Interviewer: The target is an HTH deoR-type domain-containing protein from Bacillota.

Target sequence: MFAEERKKQIMDLLRRKMRVTVEELVTAFGVTGTTIRTDLRELETLGYINRTHGGAIICDYDINPEDSIQERRDKNLAQKMQIARKARSFIEDGDIIIIDSGTTTYELARELSSARDITVVTNDLKIGLELQKNREISLILIGGKVRNSFECTVGMTGIRLLDMLAVDKLFMSANALSLSNGATTPNIDQAEIKSKMIDISQKAYLLCDSSKIGKRTLCSFAAVNVFDSIITDRGILPEEKERLEQEGANILLCD

Starting binder sequence: MRYRVRELSRDGQRVIFEATNVDDPSDVHRVDARFTKEEYDPDKQDLKALEATPASNPGSRKWLSVLVELTDKETGEVQKQWTRAKIIN

Predicted complex (target, then binder):
């Protein structure tokens, strides 16, 4: 196993466990303690972890490598379009909605070109640009610090604005969904604003293609029973759908 | 954690429940459930609350998830669904 591949797998293990010992890594990868300590030093230098007396813990900052926005946009585009079309059917004239940042929620924004008499709140720059083309939409763009390369804002300014709002419906994305971890995202600042969006919205819908189900990232921001519906494509495994439903999830399949 | 629930009031598709922790009778909440017409149509269906459980996201204790049983008034067909209800007390 090459050193770069081993370091990637160390990060994957840390993302699941949050902390590891050198001894655990020696056992898992079949290499010397010296080799593991070298790997951990390099990861610490890059800011991904903090070393401890006998191991490492995951760093609180943006420590999980995240696919670029363009990489995510290209994956499963047909499924994202189908999910967005289904989500569009829940939006009615007069609604005040949040559209969360994300590539699936961007496809929902594209479905709103003919919408009338709605108010949309978003923290996503590209969604904002798409929606401002329609003068029948009252658009509120949440400001704040922009996440480089992810085209969205985060931070307390947006959280404070959201605290002043009453919202009918939230259309939200997640990087991963699992039974035990719920909806997750790799970025702590995004998890905070997503949690606030859920808290202030009367109805919450998760737009999540099936390739993200059964997976997890660093930050849990919602249990599966928090969403009024989880809208996904038919690629979800039947037994996984059943397990989610037993835990209070309302799974809605698109076509 | 489980809550037993009873209905306190209803105004169309808005129902107020009382939820009591089955293991701690002093843990009592009033919760506001607002159904869409697709979820519950009071003209066509009878609604009965069965139980509730926390609907948590990190840092929030503002919601329970309520399991309801809907019975079609004409056919008697029964179905169950969860709905999120906001804690108001």
């Amino acid at each position: 196993m090459f050193a770069e591949e081993r370091k990637k797998q160390i990060m994957d293990l840390l993302r699941r466990k949050m902390r590891v010992t050198v001894e655990e890594l020696v056992t898992a990868f079949g290499v010397t303690g010296t080799t593991i300590r070298t790997d951990l030093r390099e990861l610490e230098t890059l800011g991904y972890i903090n070393r401890t007396h006998g191991g490492a813990i995951i760093c609180d900052y943006d420590i999980n490598p995240e696919d670029s926005i363009q990489e995510r946009r290209d994956k499963n585009l047909a499924q994202k379009m189908q999910i967005a079309r289904k989500a569009r059917s829940f939006i009615e004239d007069g609604d005040i909605i949040i559209i969360d940042s994300g590539t699936t929620t961007y496809e929902l924004a594209r479905e709103l070109s003919s919408a009338r008499d709605i108010t949309v709140v978003t923290n996503d720059l590209k969604i904002g640009l798409e929606l401002q083309k329609n003068r029948e939409i009252s658009l509120i763009l949440i400001g704040g610090k922009v996440r480089n390369s992810f085209e969205c804002t985060v931070g307390m300014t947006g959280i404070r604005l959201l605290d002043m709002l009453a919202v009918d419906k939230l259309f939200m994305s997640a990087n991963a969904l699992s039974l035990s971890n719920g909806a997750t995202t790799p970025n702590i600042d995004q998890a905070e604003i997503k949690s606030k969006m859920i808290d202030i919205s009367q109805k919450a819908y998760l737009l999540c293609d099936s390739s993200k189900i059964g997976k997890r990232t660093l930050c849990s921001f919602a249990a599966v029973n928090v969403f009024d519906s989880i809208i996904t494509d038919r690629g979800i495994l039947p037994e996984e759908k059943e397990r989610l439903e037993q835990e209070g999830a309302n799974i809605l399949l698109c076509d | 954690m489980r809550y037993r629930v009873r209905e306190l009031s209803r105004d169309g598709q808005r129902v107020i429940f009382e939820a009591t922790n089955v293991d701690d009778p002093s843990d009592v909440h009033r919760v506001d459930a607002r159904f869409t017409k697709e979820e519950y149509d009071p003209d066509k269906q009878d609604l009965k609350a069965l139980e509730a459980t926390p609907a948590s996201n990190p840092g929030s204790r503002k919601w329970l998830s309520v399991l309801v049983e809907l019975t079609d008034k004409e056919t008697g067909e029964v179905q169950k669904q969860w709905t999120r209800a906001k804690i108001i007390n």

Designer: All the structures and outcomes here are computed predictions, untested by experiment.

Interviewer: The first step is N57L. Does it damage binding to the target?

Designer: It doesn't; predicted binding improves. In a binder loop, N57 hydrogen bonds to the target's helix residue S195 and rests against its A222. Leucine gives up the hydrogen bonds but packs against the target's S195, I198, D199 and A222, so covering this partly nonpolar patch seems to be worth more. Nearby, the binder's A55 gains contact with target V226, and its W63 gains a hydrogen bond to target D199. We keep N57L.

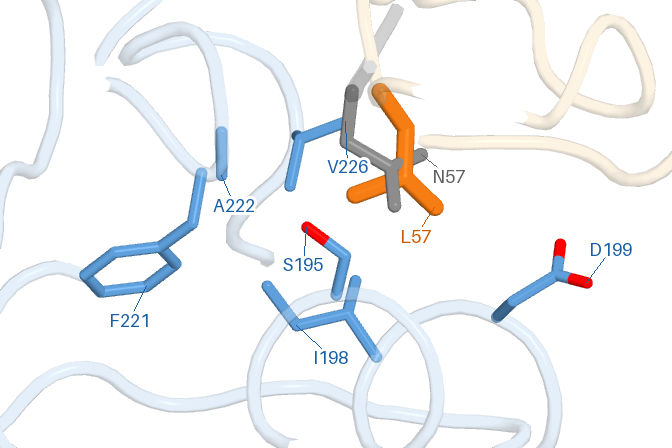
N57L beside target S195, I198, D199 and A222, with the old side chain in gray, the new one in orange and target residues in blue. Each close-up shows one of several predicted models, with close polar atoms joined by dashes; the description keeps to bonds found in a majority of the models.

Interviewer: Judge Q81R on top of that: does binding drop?

Designer: No, it is predicted to climb. Q81, on a binder strand, only grazes the target's N250. Arginine is longer and hydrogen bonds to the backbone of the target's D228, which probably adds an anchor. The backbone of binder S56 also picks up a hydrogen bond to target N225. Q81R joins N57L in the best design so far.

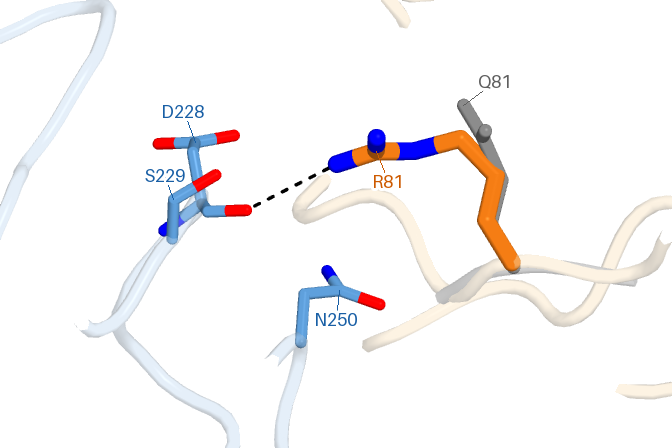
Q81R with target D228, S229 and N250.

Interviewer: Would you expect R84N to help the binder engage the target?

Designer: No, it should hinder engagement severely. From the same strand as R81, the binder's R84 hydrogen bonds to the target backbone at I198, S201, Q202 and V226, packs against V226 and forms a salt bridge with D228. With asparagine, no reliable bound arrangement emerges. It is polar, but presumably too short to span those partners, and it has no charge. R84 stays.

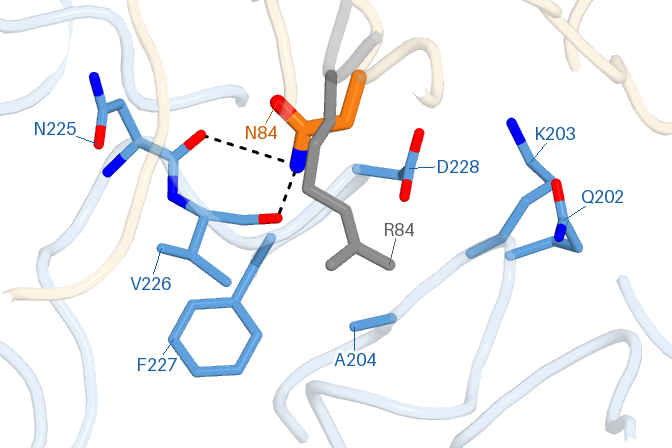
R84N with target Q202, V226 and D228 among the surrounding residues.

Interviewer: What consequence does E39Y+R81A+R84W have for binding?

Designer: Predicted binding becomes far weaker, and the binder's position on the target is uncertain. The changes remove the salt bridge from binder loop residue E39 to target K203, the hydrogen bond from R81 and the arginine network at 84. E39 does lie near the target's like-charged D228, but any relief there is hidden. Losing R84 could be enough, given the previous step, though I can't divide the blame. All three are discarded.

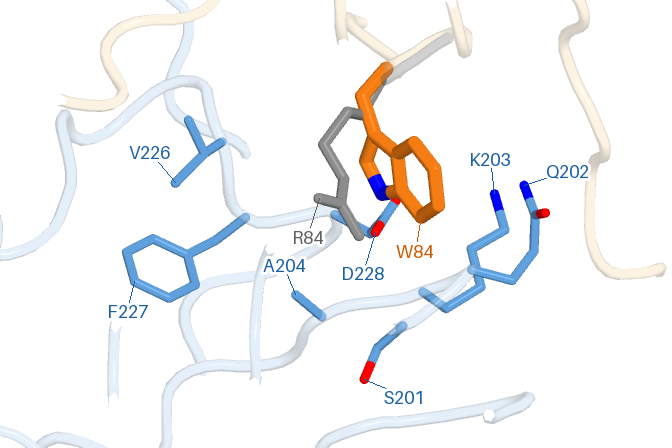
R84W, from the variant laid onto the earlier design's pose, with target S201, Q202, V226 and D228.

Interviewer: Assess whether E38Q damages binding.

Designer: It doesn't; modelled binding is stable. The binder's loop residue E38 just brushes the target's F90. Glutamine packs against that ring and, having an amide that can donate a hydrogen bond, bonds to the backbone of target S89. The added contacts bring no clear gain, so the best design so far stands.

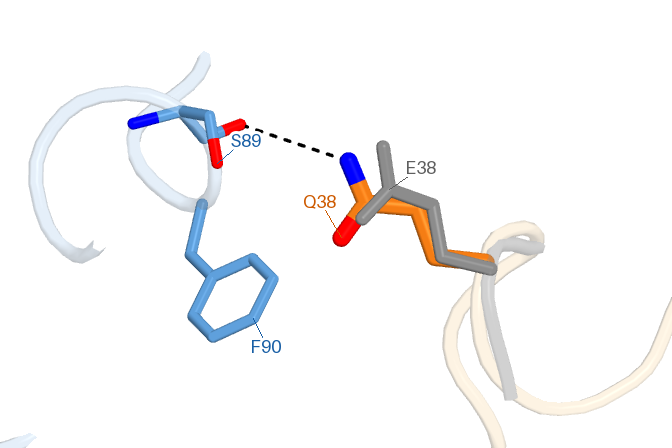
E38Q beside target S89 and F90.

Interviewer: And with V28R, does binding drop?

Designer: No, it holds steady in the prediction. Position 28 is on a binder strand, and neither valine nor arginine makes lasting contact with the target. The new charge apparently has no partner there, and we keep valine.

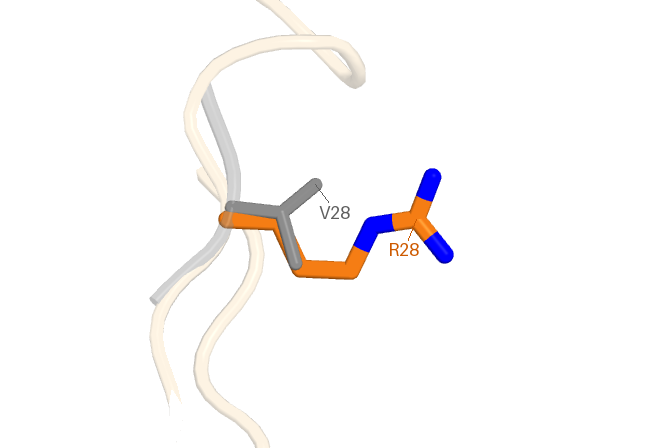
V28R, with no target residue close enough to be drawn.

Interviewer: Should S56T help engagement?

Designer: No, predicted engagement seems unaffected. This binder loop residue uses its backbone to hydrogen bond with the target's A223 backbone and with N225. Threonine preserves both bonds, so its extra methyl group appears to matter little. Serine remains.

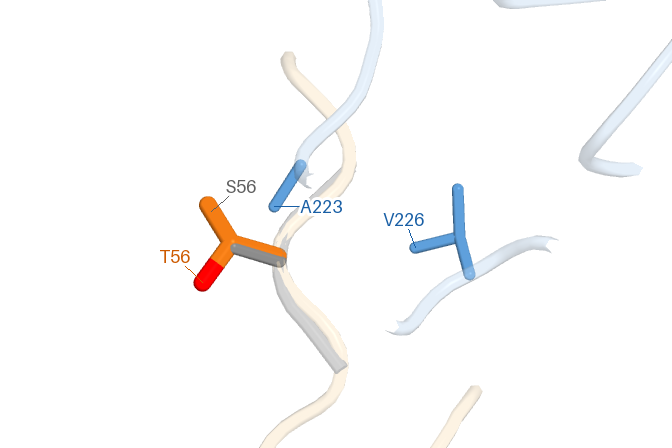
S56T near target A223 and V226.

Interviewer: What does P54R do to binding?

Designer: Next to nothing; computed binding is about the same. The binder's strand residue P54 also works through its backbone, hydrogen bonding to target N225. Arginine keeps that bond and adds no contact of its own. The change isn't adopted at this step.

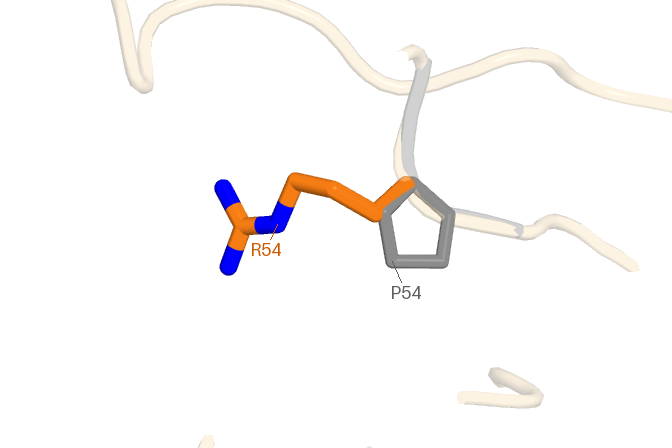
P54R, with no target residue near enough to be shown.

Interviewer: Does E38K harm binding?

Designer: It doesn't; binding is predicted to be stable. Where glutamate hardly meets the target, lysine hydrogen bonds to both the backbone and side chain of target S89 and packs against F90. Negative, neutral and positive side chains all fare alike here, perhaps because exposed hydrogen bonds merely replace those made with water. We leave lysine out.

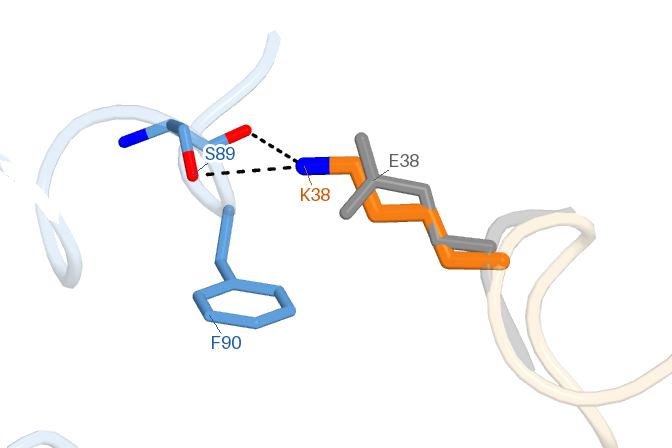
E38K beside target S89 and F90.

Interviewer: Judge the F35Q variant: does binding fall?

Designer: Yes, predicted binding falls. Phenylalanine and glutamine both make only glancing contact with target K203 from this binder strand, so direct contacts don't explain it. The backbone bond from binder S56 to target N225 disappears, though. The ring may support the binder's own shape, but that is a guess. We retain F35.

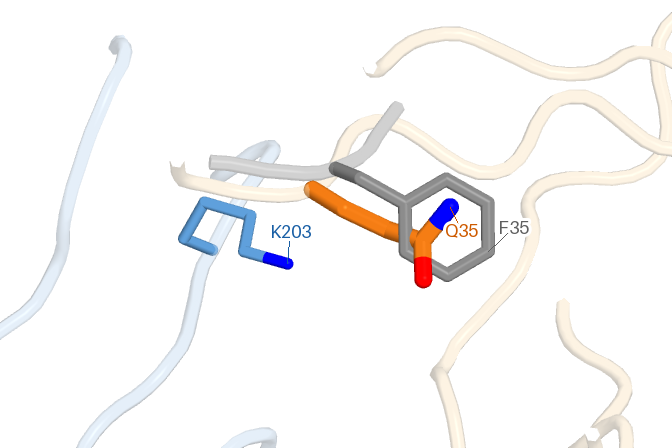
F35Q near target K203.

Interviewer: Would you expect R34K+L57E+S60T to help?

Designer: No, it should hinder engagement greatly. On its binder strand, K34 does what R34 does, packing against target Q202 and bonding through its backbone to K203. In the loop, E57 loses leucine's packing and only skims target S195, while T60 loses serine's hydrogen bond to target D199. The binder's W63 shifts from D199 to the target's S201 and Q202, and the bonds from binder S56 to target N225 and binder R84 to target Q202 go too. I suspect the negative charge on a partly nonpolar patch beside D199, but no change is isolated. None is kept.

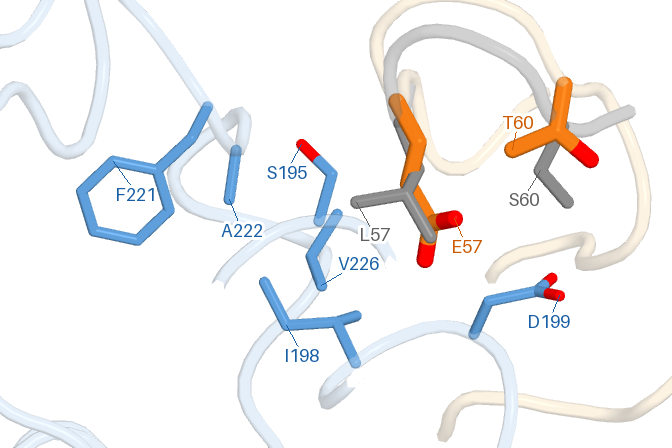
L57E+S60T with target S195, I198, D199 and A222.

Interviewer: What consequence does R84L have?

Designer: Modelled binding becomes much weaker, with no dependable placement of the binder. Leucine could in principle pack against target V226, but its side chain can neither hydrogen bond to the target backbone nor pair with D228. Together with asparagine, this suggests the site needs arginine's combination of reach, donors and charge. R84 stays.

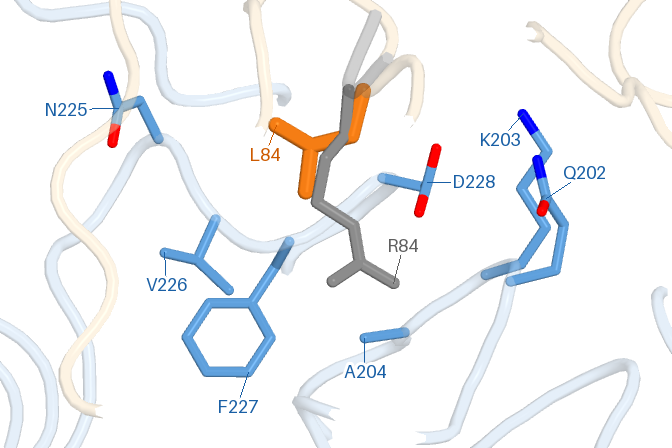
R84L with target Q202, V226 and D228 among its neighbors.

Interviewer: Assess whether E38Q+E51G+P54R damages binding.

Designer: It doesn't; predicted binding improves. Q38 again bonds to the target's S89 backbone and packs against F90, and R54 keeps the backbone bond to target N225. Binder strand position 51 has no lasting target contact as glutamate or glycine, and the binder's R84 loses its bond to target Q202.

E38Q and P54R each make little difference alone, and E51G isn't tried alone, so the contacts leave the gain unexplained. The binder does become more positive, which might suit the acidic target residues nearby, but that is speculation. All three changes enter the best design so far.

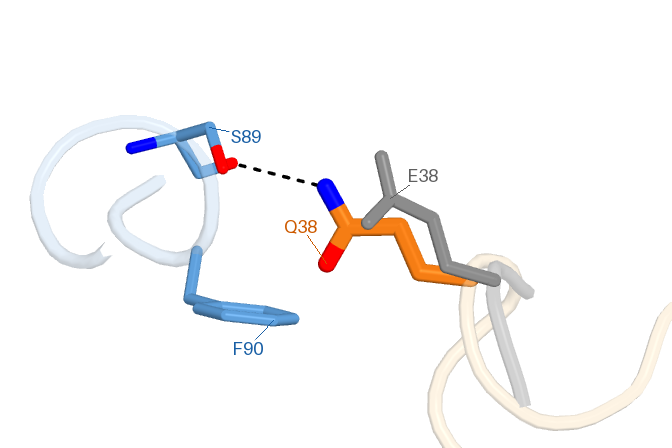
E38Q, one of this step's changes, with target S89 and F90.

Interviewer: With S56K added to that design, does binding drop?

Designer: No, it is expected to hold steady. Lysine keeps serine's backbone bonds to target A223 and N225, and the binder's R84 regains its bond to target Q202 without evident benefit. As with threonine, the backbone seems to do the work here. We stay with serine.

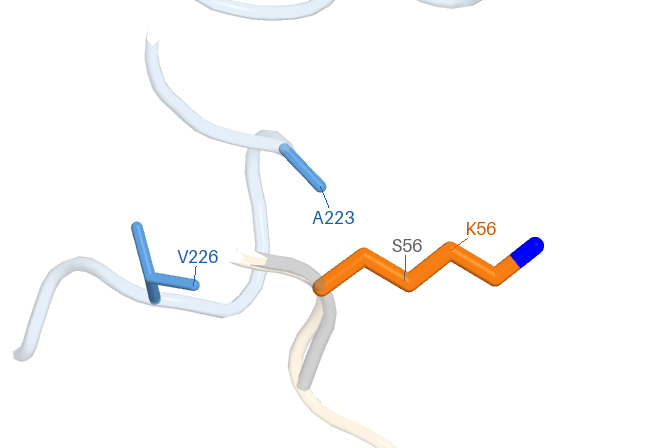
S56K near target A223 and V226.

Interviewer: Would Q38P+K62L+R84S help the binder engage?

Designer: No, it should hinder engagement badly, and the prediction settles on no trustworthy complex. Proline lacks the amide that Q38 offers target S89. Leucine can't make the salt bridge from binder loop residue K62 to target D199. Serine is far too short to replace R84. That last loss may suffice, so this says little about positions 38 and 62 individually. The set is dropped.

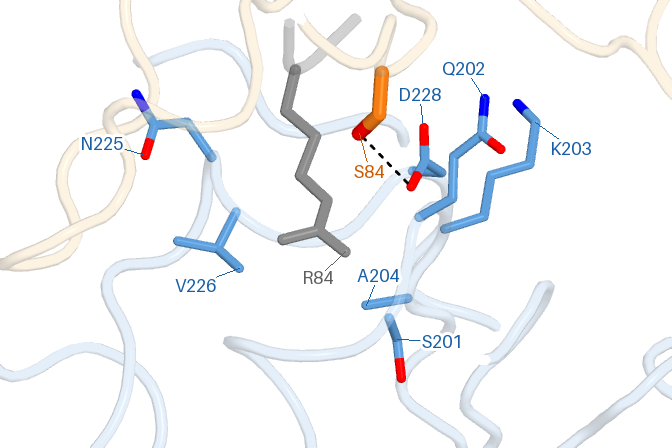
R84S with target S201, Q202, V226 and D228 among the residues drawn.

Interviewer: What does A55D mean for binding?

Designer: Predicted binding becomes far weaker. In the binder loop, A55 nestles against the target's N225 and V226, whereas aspartate only grazes A223 and V226. Its neighbors suffer too: R54 loses its bond to target N225, S56 its bond to target A223, and L57 its packing against target S195. The binder's W63 gains contacts with the target's D199 backbone, S201 and Q202, but they don't compensate. A larger, charged group probably fits this snug spot poorly and displaces the loop. Alanine stays.

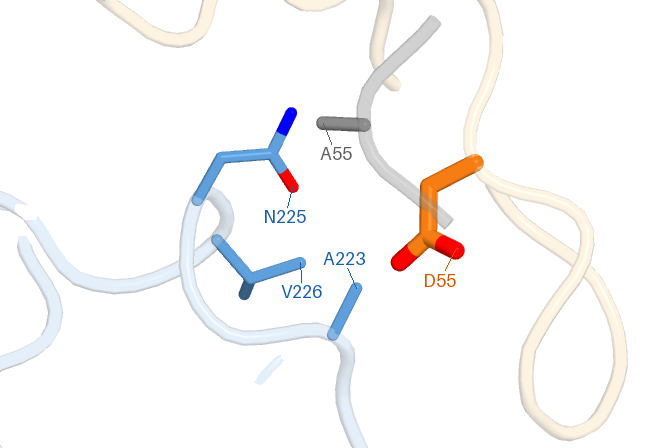
A55D with target A223, N225 and V226.

Interviewer: Does L57N damage binding?

Designer: It does; predicted binding suffers heavily. Asparagine restores its hydrogen bonds to target S195, and the backbone of binder P58 bonds to S195 as well. But the packing against target I198 and D199 is gone, as is the bond from binder W63 to D199. This reversal supports the view that nonpolar coverage matters more here than extra hydrogen bonds. We keep leucine.

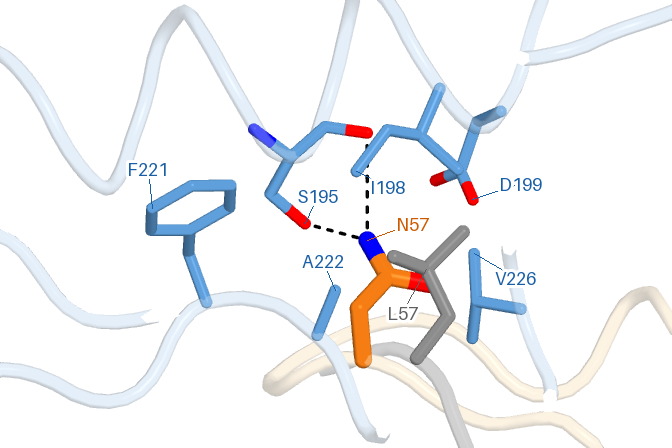
L57N with target S195, I198, D199 and A222.

Interviewer: Which design is best overall?

Designer: The one carrying E38Q+E51G+P54R+N57L+Q81R. It is predicted to bind far better than the starting design, and its interface is modelled with confidence.

Final binder sequence: MRYRVRELSRDGQRVIFEATNVDDPSDVHRVDARFTKQEYDPDKQDLKALGATRASLPGSRKWLSVLVELTDKETGEVQKRWTRAKIIN

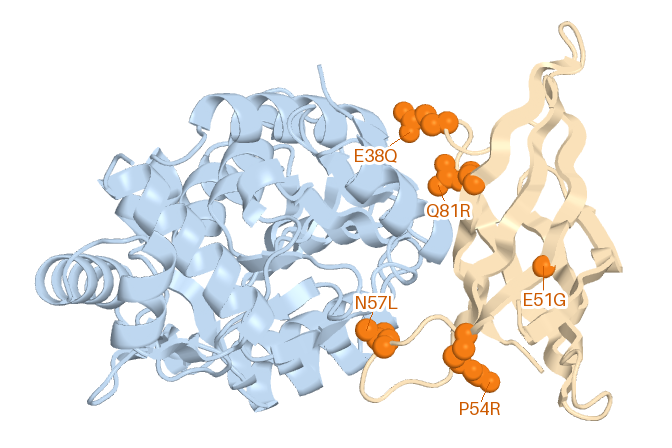
The whole final complex, with the target in pale blue, the binder in pale orange and side chains that differ from the start as orange spheres.

Interviewer: So what does this target want from a binder?

Designer: The predictions favor arginine at binder position 84, reaching the target backbone around I198, S201 and V226 and pairing with D228. They favor another arginine at 81 for the target's D228 backbone, leucine at 57 over the target's S195, I198, D199 and A222, and a small nonpolar alanine at 55 against its N225 and V226.

Binder positions 54 and 56 contribute backbone hydrogen bonds and accept the side chains tried, and 38 tolerates either charge. The binder's S60, K62 and W63 meet target D199, and its E39 pairs with target K203, though none is tested alone.

The predictions argue against replacing R84, putting aspartate at 55 or a polar residue at 57, and trading F35 for glutamine. Above all, they favor keeping R84's network intact and the loop around A55 and L57 closely seated on the target.